# Editing a minibinder against PTS ascorbate transporter subunit IIB

The surface covered by this binder lay on subunit IIB of a bacterial PTS ascorbate transporter, where a helical stretch ran beside a loop. The helix presented leucine, glycine, methionine, serine and lysine, while the loop held a methionine and an isoleucine between two polar residues.

Target sequence: MKITVVCGNGLGTSLMMEMSIKSILKDLSVSADVDHVDLGSAKGTPSDIYVGTKDIAEQLAAQSVAGKIVALENMIDKKAMRERLSVVLTELGAL

Starting minibinder, 88 residues: SRRMMEEMIRDLKEQAREQGDEPLYRAFQKILRYFREGKLKSRRSVERYFWKAYYEALKETGAEDSEEAREPAEQYLEVLIDIFEELQ

Predicted starting complex, target first:
Amino acid sequence: MKITVVCGNGLGTSLMMEMSIKSILKDLSVSADVDHVDLGSAKGTPSDIYVGTKDIAEQLAAQSVAGKIVALENMIDKKAMRERLSVVLTELGAL
Amino acid sequence: SRRMMEEMIRDLKEQAREQGDEPLYRAFQKILRYFREGKLKSRRSVERYFWKAYYEALKETGAEDSEEAREPAEQYLEVLIDIFEELQ
């Protein structure tokens, strides 16, 4: 399973989100490869789940990426992130 | 690395500024100084200096201590702890 963080901002923000997602997956006992790319590279990076802010999620939907799109309103709120990831992971049969 | 940890702490500070949380923004200015002074070495020291910085910043800005104000601060602390536990 591949999860890709899509960010238009600097490296630190992308890594922060990636680390939070890895922490959540560990808590949920889900195995996945987590990586990050900028928005321009997202379509060329096949993934089961794309994660980004609301703006980026809308742009990913417009690009017709094949994976599930998780939109986050607050990149600091791990509780909300876990809840939204859990829904999508269940839909994909990983939970 | 120490360079990457500093970058991530700066990103948290800028996120607080973008959210308009002045006490939290000032708290992260202090947290960056503590990091550069070598005071943030463990989970316990991160928690201690975070709350020290946060309450000093509340006093400086005249903001009230409330559960609503502390909720975002607690979210930022959790992320800060993750940074230190992952990147040690």

All structures and outcomes here were computed rather than measured, with each effect obtained by comparing predicted interfaces. A script made each trial's edits on the best design so far, called the reference, and only improvements were carried forward.

## Trial 1: E22→R

The calculations indicated that E22→R was roughly neutral toward complex formation. This charge reversal sat in binder helix 2, and neither version could be placed reliably on the target, so there were no contacts to compare. The starting design remained the reference.

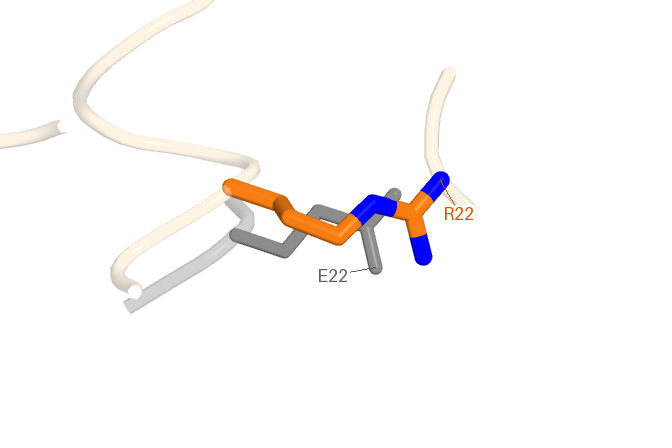
E22→R, with the old side chain gray and the new one orange; target residues, blue in close-ups, were too distant to draw. Here and below, any dashes link polar atoms that lie close in one sampled model; the description keeps to bonds found in a majority of the models.

## Trial 2: M8→W

M8→W yielded a binder predicted to grip the target less firmly than the reference. Tryptophan put a bulky, rigid ring into binder helix 1, but with no dependable binding mode before or after, contacts could not explain the decline. M8 stayed.

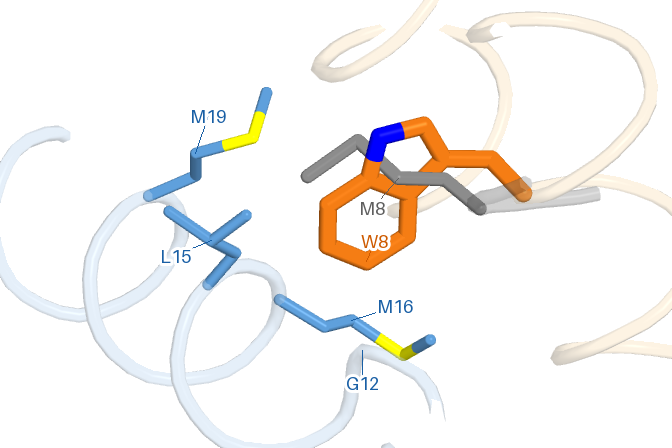
M8→W beside target G12, L15, M16 and M19.

## Trial 3: E86→Q

With E86→Q, the modelled binder appeared to bind more tightly. It now took up a well-defined position, in which Q86 on binder helix 4 lay against target M19 and hydrogen-bonded to its backbone. Glutamine has nearly the shape of glutamate but is uncharged and can donate a hydrogen bond, which probably suited this partly nonpolar spot. The edit entered the reference.

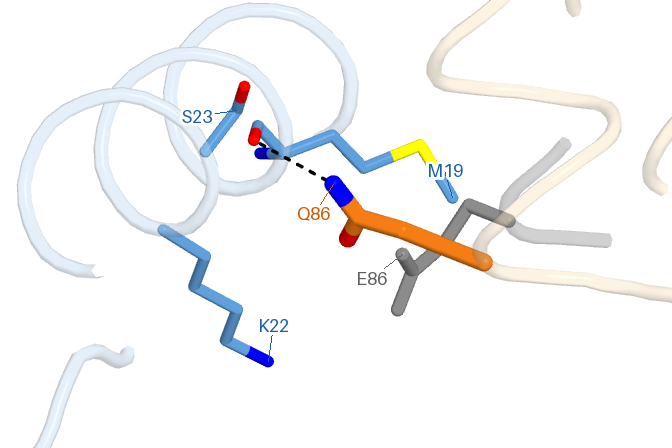
E86→Q with target M19, K22 and S23.

## Trial 4: L12→A

Against the target, L12→A made for a far worse predicted binder. L12 on binder helix 1 had rested on target M16, and with alanine the complex no longer had a reliable arrangement. A lone methyl group was probably too small to reach the methionine or to support the surrounding packing. L12 was retained.

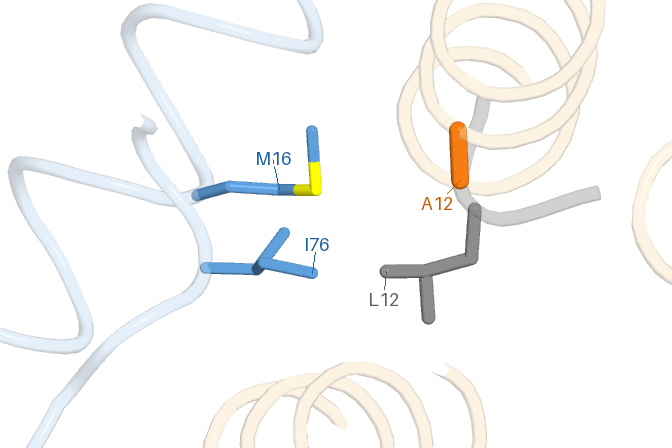
L12→A near target M16 and I76.

## Trial 5: M8→L

As a result of M8→L, predicted affinity was gained. Binder M8 had touched target L15, M16 and M19. Leucine kept L15 and M19, while binder I83 gained a contact with target M19. The shorter, branched side chain may have let the two binder helices settle around that methionine in this particular background. L8 was carried forward.

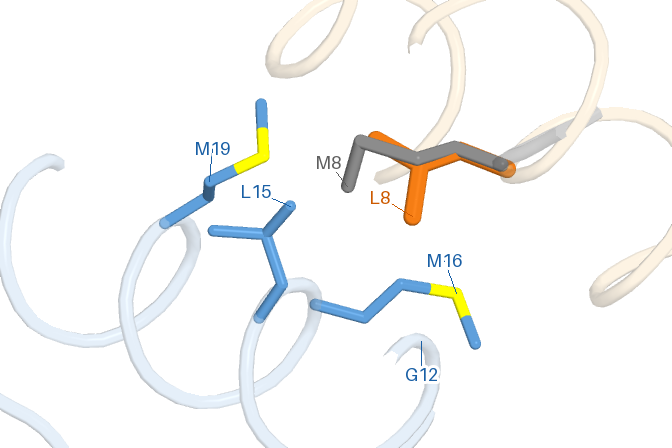
M8→L among target G12, L15, M16 and M19.

## Trial 6: Y76→V

Here Y76→V was examined, and predicted binding was greatly diminished. The tyrosine on binder helix 4 had leaned on I76 of the target loop; with valine, the binder could not be positioned with any certainty. Valine is much shorter and less comfortable in a helix, and either property could have contributed. The edit was dropped.

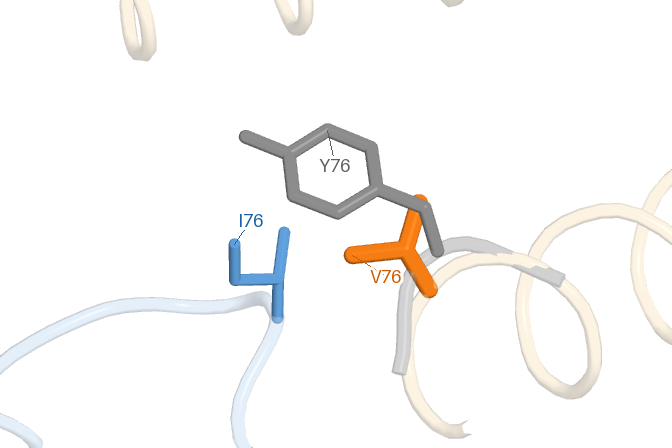
Binder Y76→V next to target I76.

## Trial 7: Y76→L + Q86→Y

The calculations indicated that Y76→L + Q86→Y disfavored complex formation. Leucine only grazed target M16, M75 and I76, while Y86 met target L15 and M19 without the former backbone hydrogen bond.

The binder also shifted. Its M4 moved from target L15 to L11, its L8 traded target L15 for M16, its L12 left target M16, and its D11 gained a hydrogen bond to target T13. Either edit could have driven the rearrangement, and neither was kept.

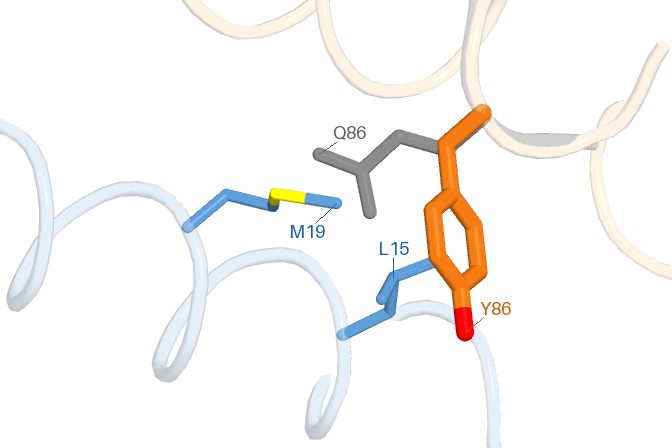
Q86→Y with target L15 and M19, the old binder laid onto the new pose.

## Trial 8: D11→S + Q15→Y

D11→S + Q15→Y gave a binder expected to grip the target more firmly. On binder helix 1, D11 had only brushed target G12 and M16, whereas serine sat against both. Y15 preserved glutamine's contacts with target M75 and I76 and added a hydrogen bond to N74.

A small neutral residue plausibly fitted better opposite the glycine, and tyrosine offered the loop both a broad ring and a polar tip. Both edits joined the reference, their separate contributions unknown.

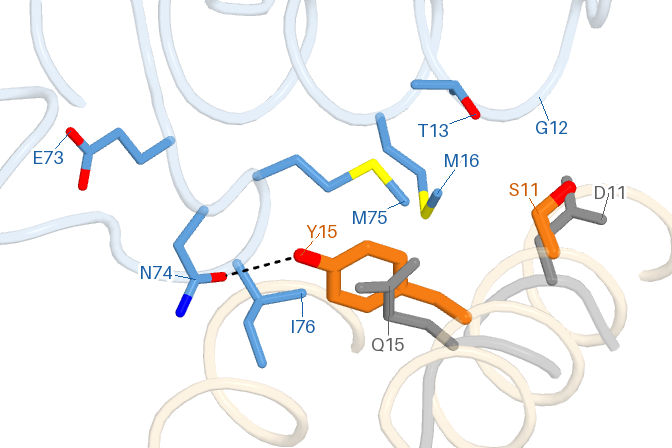
D11→S + Q15→Y with target residues including G12, M16, N74, M75 and I76.

## Trial 9: D82→N

With D82→N, the binder appeared to bind less tightly in the prediction. D82 on binder helix 4 had formed a salt bridge with target K78 and a hydrogen bond with S23. Asparagine exchanged these for a hydrogen bond to the backbone of target M19. Since the size hardly changed, losing the negative charge was the likely cost. D82 stayed.

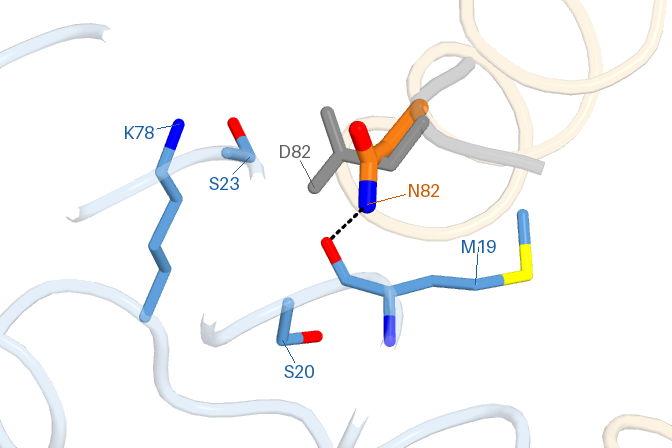
D82→N with target M19, S20, S23 and K78.

## Trial 10: E7→F + P72→K

E7→F + P72→K made for a better predicted binder against the target. E7 on binder helix 1 had lacked a lasting partner, but phenylalanine covered target L11 and G12. On helix 4, P72 had skimmed target I76, and lysine made no persistent contact. Elsewhere, binder Q75 gained a hydrogen bond to target N74, and binder L8 lost touch with target G12.

The new hydrophobic contact may have helped, as may removing a proline from a helix. The pair was carried forward together.

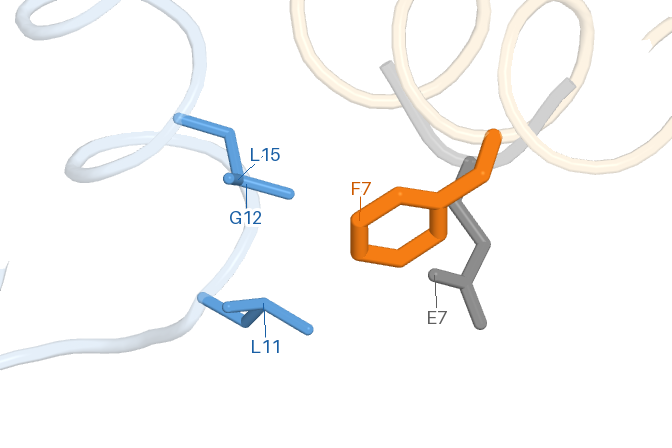
E7→F beside target L11, G12 and L15.

## Trial 11: S11→A + Q29→E

As a result of S11→A + Q29→E, computed affinity was essentially neither gained nor lost. Alanine met target G12 and M16 just as serine had, and position 29 on binder helix 2 engaged the target in neither form. This suggested that the serine hydroxyl was dispensable. The reference was unchanged.

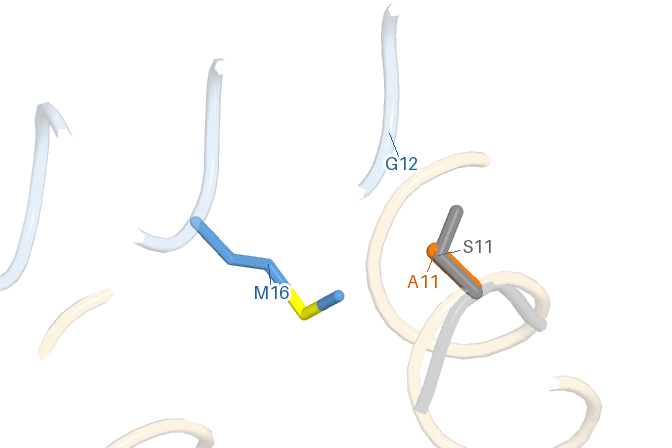
S11→A opposite target G12 and M16.

## Trial 12: P23→A

When P23→A was examined, predicted binding was largely unaffected. Neither proline nor alanine at this site in binder helix 2 held a stable contact with the target, which probably explained the indifference. P23 remained.

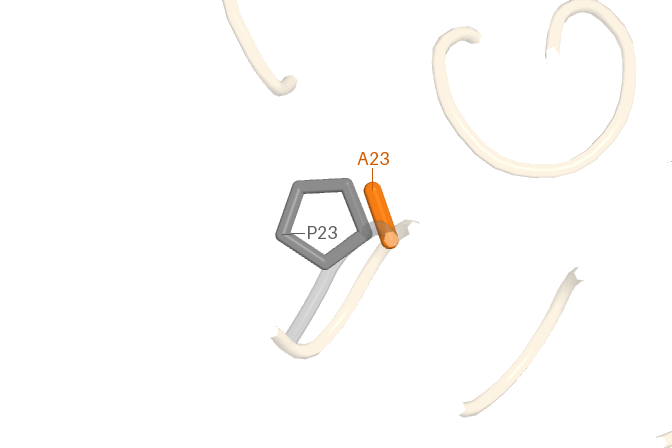
P23→A, with no target residue near enough to draw.

## Trial 13: Q75→R + I83→Q

According to the calculations, Q75→R + I83→Q disfavored complex formation. On binder helix 4, arginine still lay against target I76 and D77 but lost the hydrogen bond to N74. Q83 still touched target M19, though with a polar side chain in place of a hydrocarbon. Binder V79 also lost target M16.

These changes apparently outweighed new contacts of binder F7 with target L15 and binder D82 with target S23. The cost could not be assigned to one edit, and both were discarded.

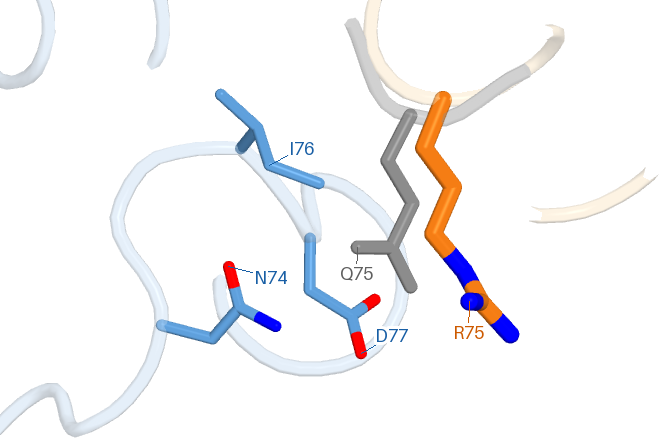
Q75→R with target N74, I76 and D77.

## Trial 14: S11→I + Y15→N

S11→I + Y15→N yielded a binder with a weaker predicted grip than the reference. Isoleucine kept the contacts with target G12 and M16. Asparagine still touched target M75, but gave up I76 and the hydrogen bonds to N74 and the M75 backbone. Binder F7 also lost target L11, and binder Q75 its bond to target N74.

Asparagine was probably too short to span the loop, although extra bulk at position 11 might also have interfered. Neither edit was kept.

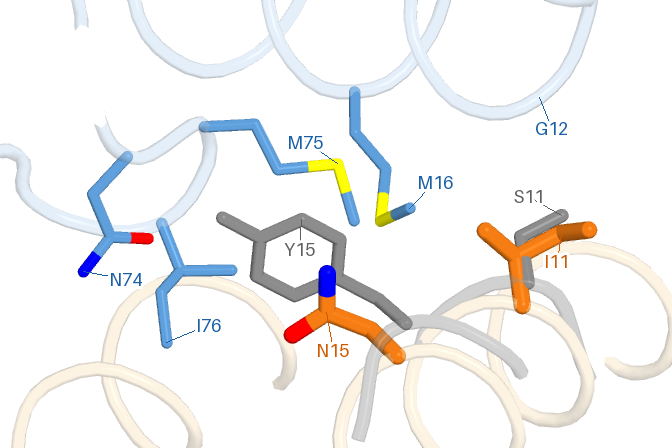
S11→I + Y15→N with target G12, M16, N74, M75 and I76.

## Trial 15: V79→E

With V79→E, the modelled binder appeared to hold the target less tightly. Valine on binder helix 4 had bridged target M16 and I76. Glutamate kept M16 and found a hydrogen bond to target S20, but lost I76, while binder D82 lost its bond to target S23. A charge between two nonpolar side chains likely cost more than the new bond returned. V79 stayed.

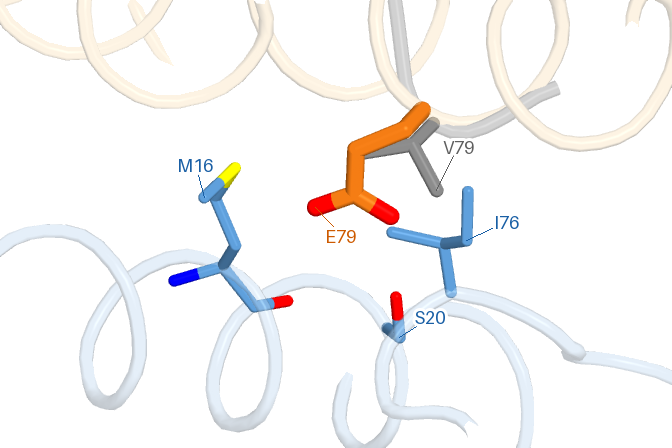
V79→E among target M16, S20 and I76.

## Trial 16: Q86→N

Against the target, Q86→N made for a worse binder in the prediction. Asparagine remained in contact with target M19 but no longer hydrogen-bonded to its backbone. It carries the same amide on a chain one carbon shorter, so reach was the probable explanation. Q86 was retained.

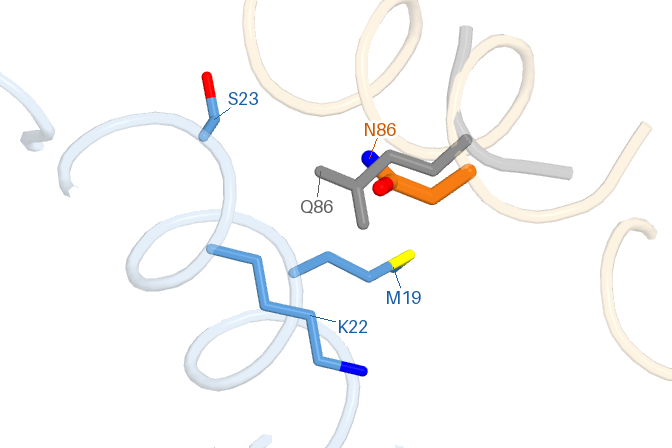
Q86→N near target M19, K22 and S23.

## Trial 17: L8→M

L8→M brought a gain in predicted affinity. Leucine had touched target L15 and M19, whereas methionine touched L15 and M16. Binder D82 gained packing against target S23, while binder S11 and V79 lost target M16 and binder Q75 lost its bond to target N74.

These mixed changes did not readily explain the gain. The edit reversed trial 5, but binder positions 7, 11, 15 and 72 had since changed, so the preference probably depended on context. M8 returned to the reference.

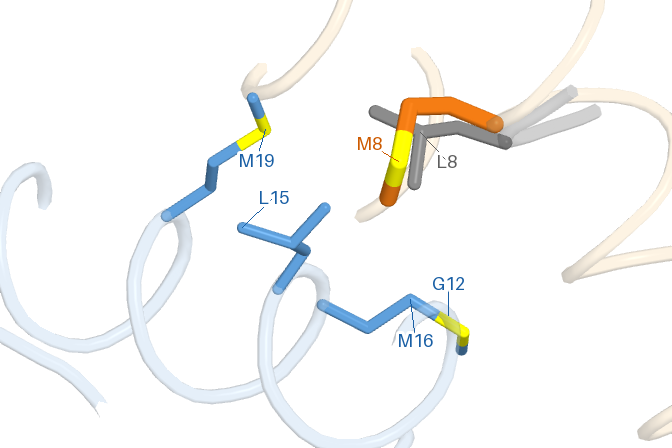
L8→M with target G12, L15, M16 and M19.

## Trial 18: L12→F

Here L12→F was examined, and computed binding was about the same. Phenylalanine took over leucine's contact with target M16, which binder I83 now reached as well. Taken with the alanine trial, this suggested that position 12 needed enough hydrophobic bulk more than a particular shape. The reference kept L12.

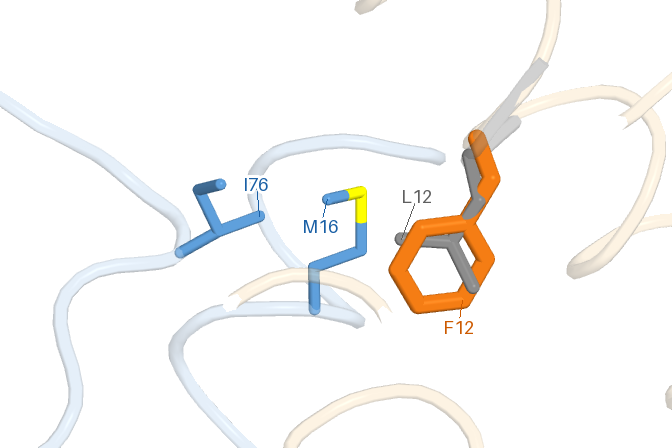
L12→F beside target M16 and I76.

## Trial 19: D82→E

The calculations indicated that D82→E worked against complex formation. Glutamate preserved the packing and hydrogen bond with target S23 and also touched M19, while binder V79 regained target M16. The salt bridge to target K78 disappeared, however, as it had with asparagine. The site seemed to need a negative charge at aspartate's length, and D82 stayed.

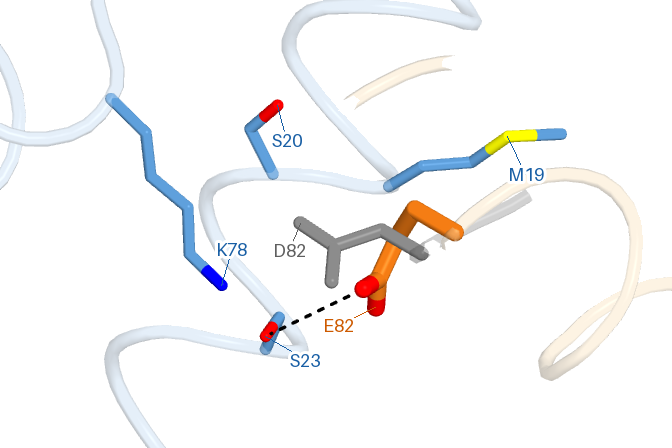
D82→E with target M19, S20, S23 and K78.

## The resulting design and what the target wants

The best design overall came from trial 17: SRRMMEFMIRSLKEYAREQGDEPLYRAFQKILRYFREGKLKSRRSVERYFWKAYYEALKETGAEDSEEAREKAEQYLEVLIDIFEQLQ

It differed from the start by E7→F + D11→S + Q15→Y + P72→K + E86→Q and was predicted to bind far better, with a confidently modelled interface on binder helices 1 and 4.

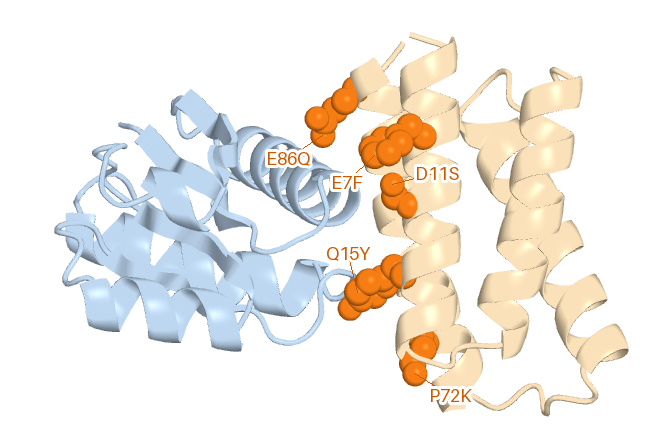
The whole final complex, with the target pale blue, the binder pale orange and side chains that differ from the start as orange spheres.

On binder helix 1, the predictions favored a mostly hydrophobic face. F7 covered target L11, G12 and L15, M8 met target L15 and M16, and leucine or phenylalanine at position 12 reached target M16. Serine or alanine suited position 11, opposite target G12, and Y15 spanned target M16, M75 and I76 while bonding to the M75 backbone. The evidence for positions 7, 11 and 15 came only from paired edits, and the choice between methionine and leucine at position 8 varied with the background.

On binder helix 4, they favored Y76 and a nonpolar V79 against target I76, with Q75 alongside and I83 and L87 against target M19. The polar contacts appeared sensitive to length: aspartate at binder position 82 for target S23 and K78, and glutamine at 86 for the backbone of target M19. Binder E78 also formed a salt bridge with target K78, although, like L87, it was never edited.

The predictions argued most strongly against cutting binder L12 or Y76 down to small side chains. They also disfavored an acid at 79, neutralizing or lengthening D82, and shortening or charging Q86. The edits tried on binder helix 2, outside the interface, offered no predicted benefit.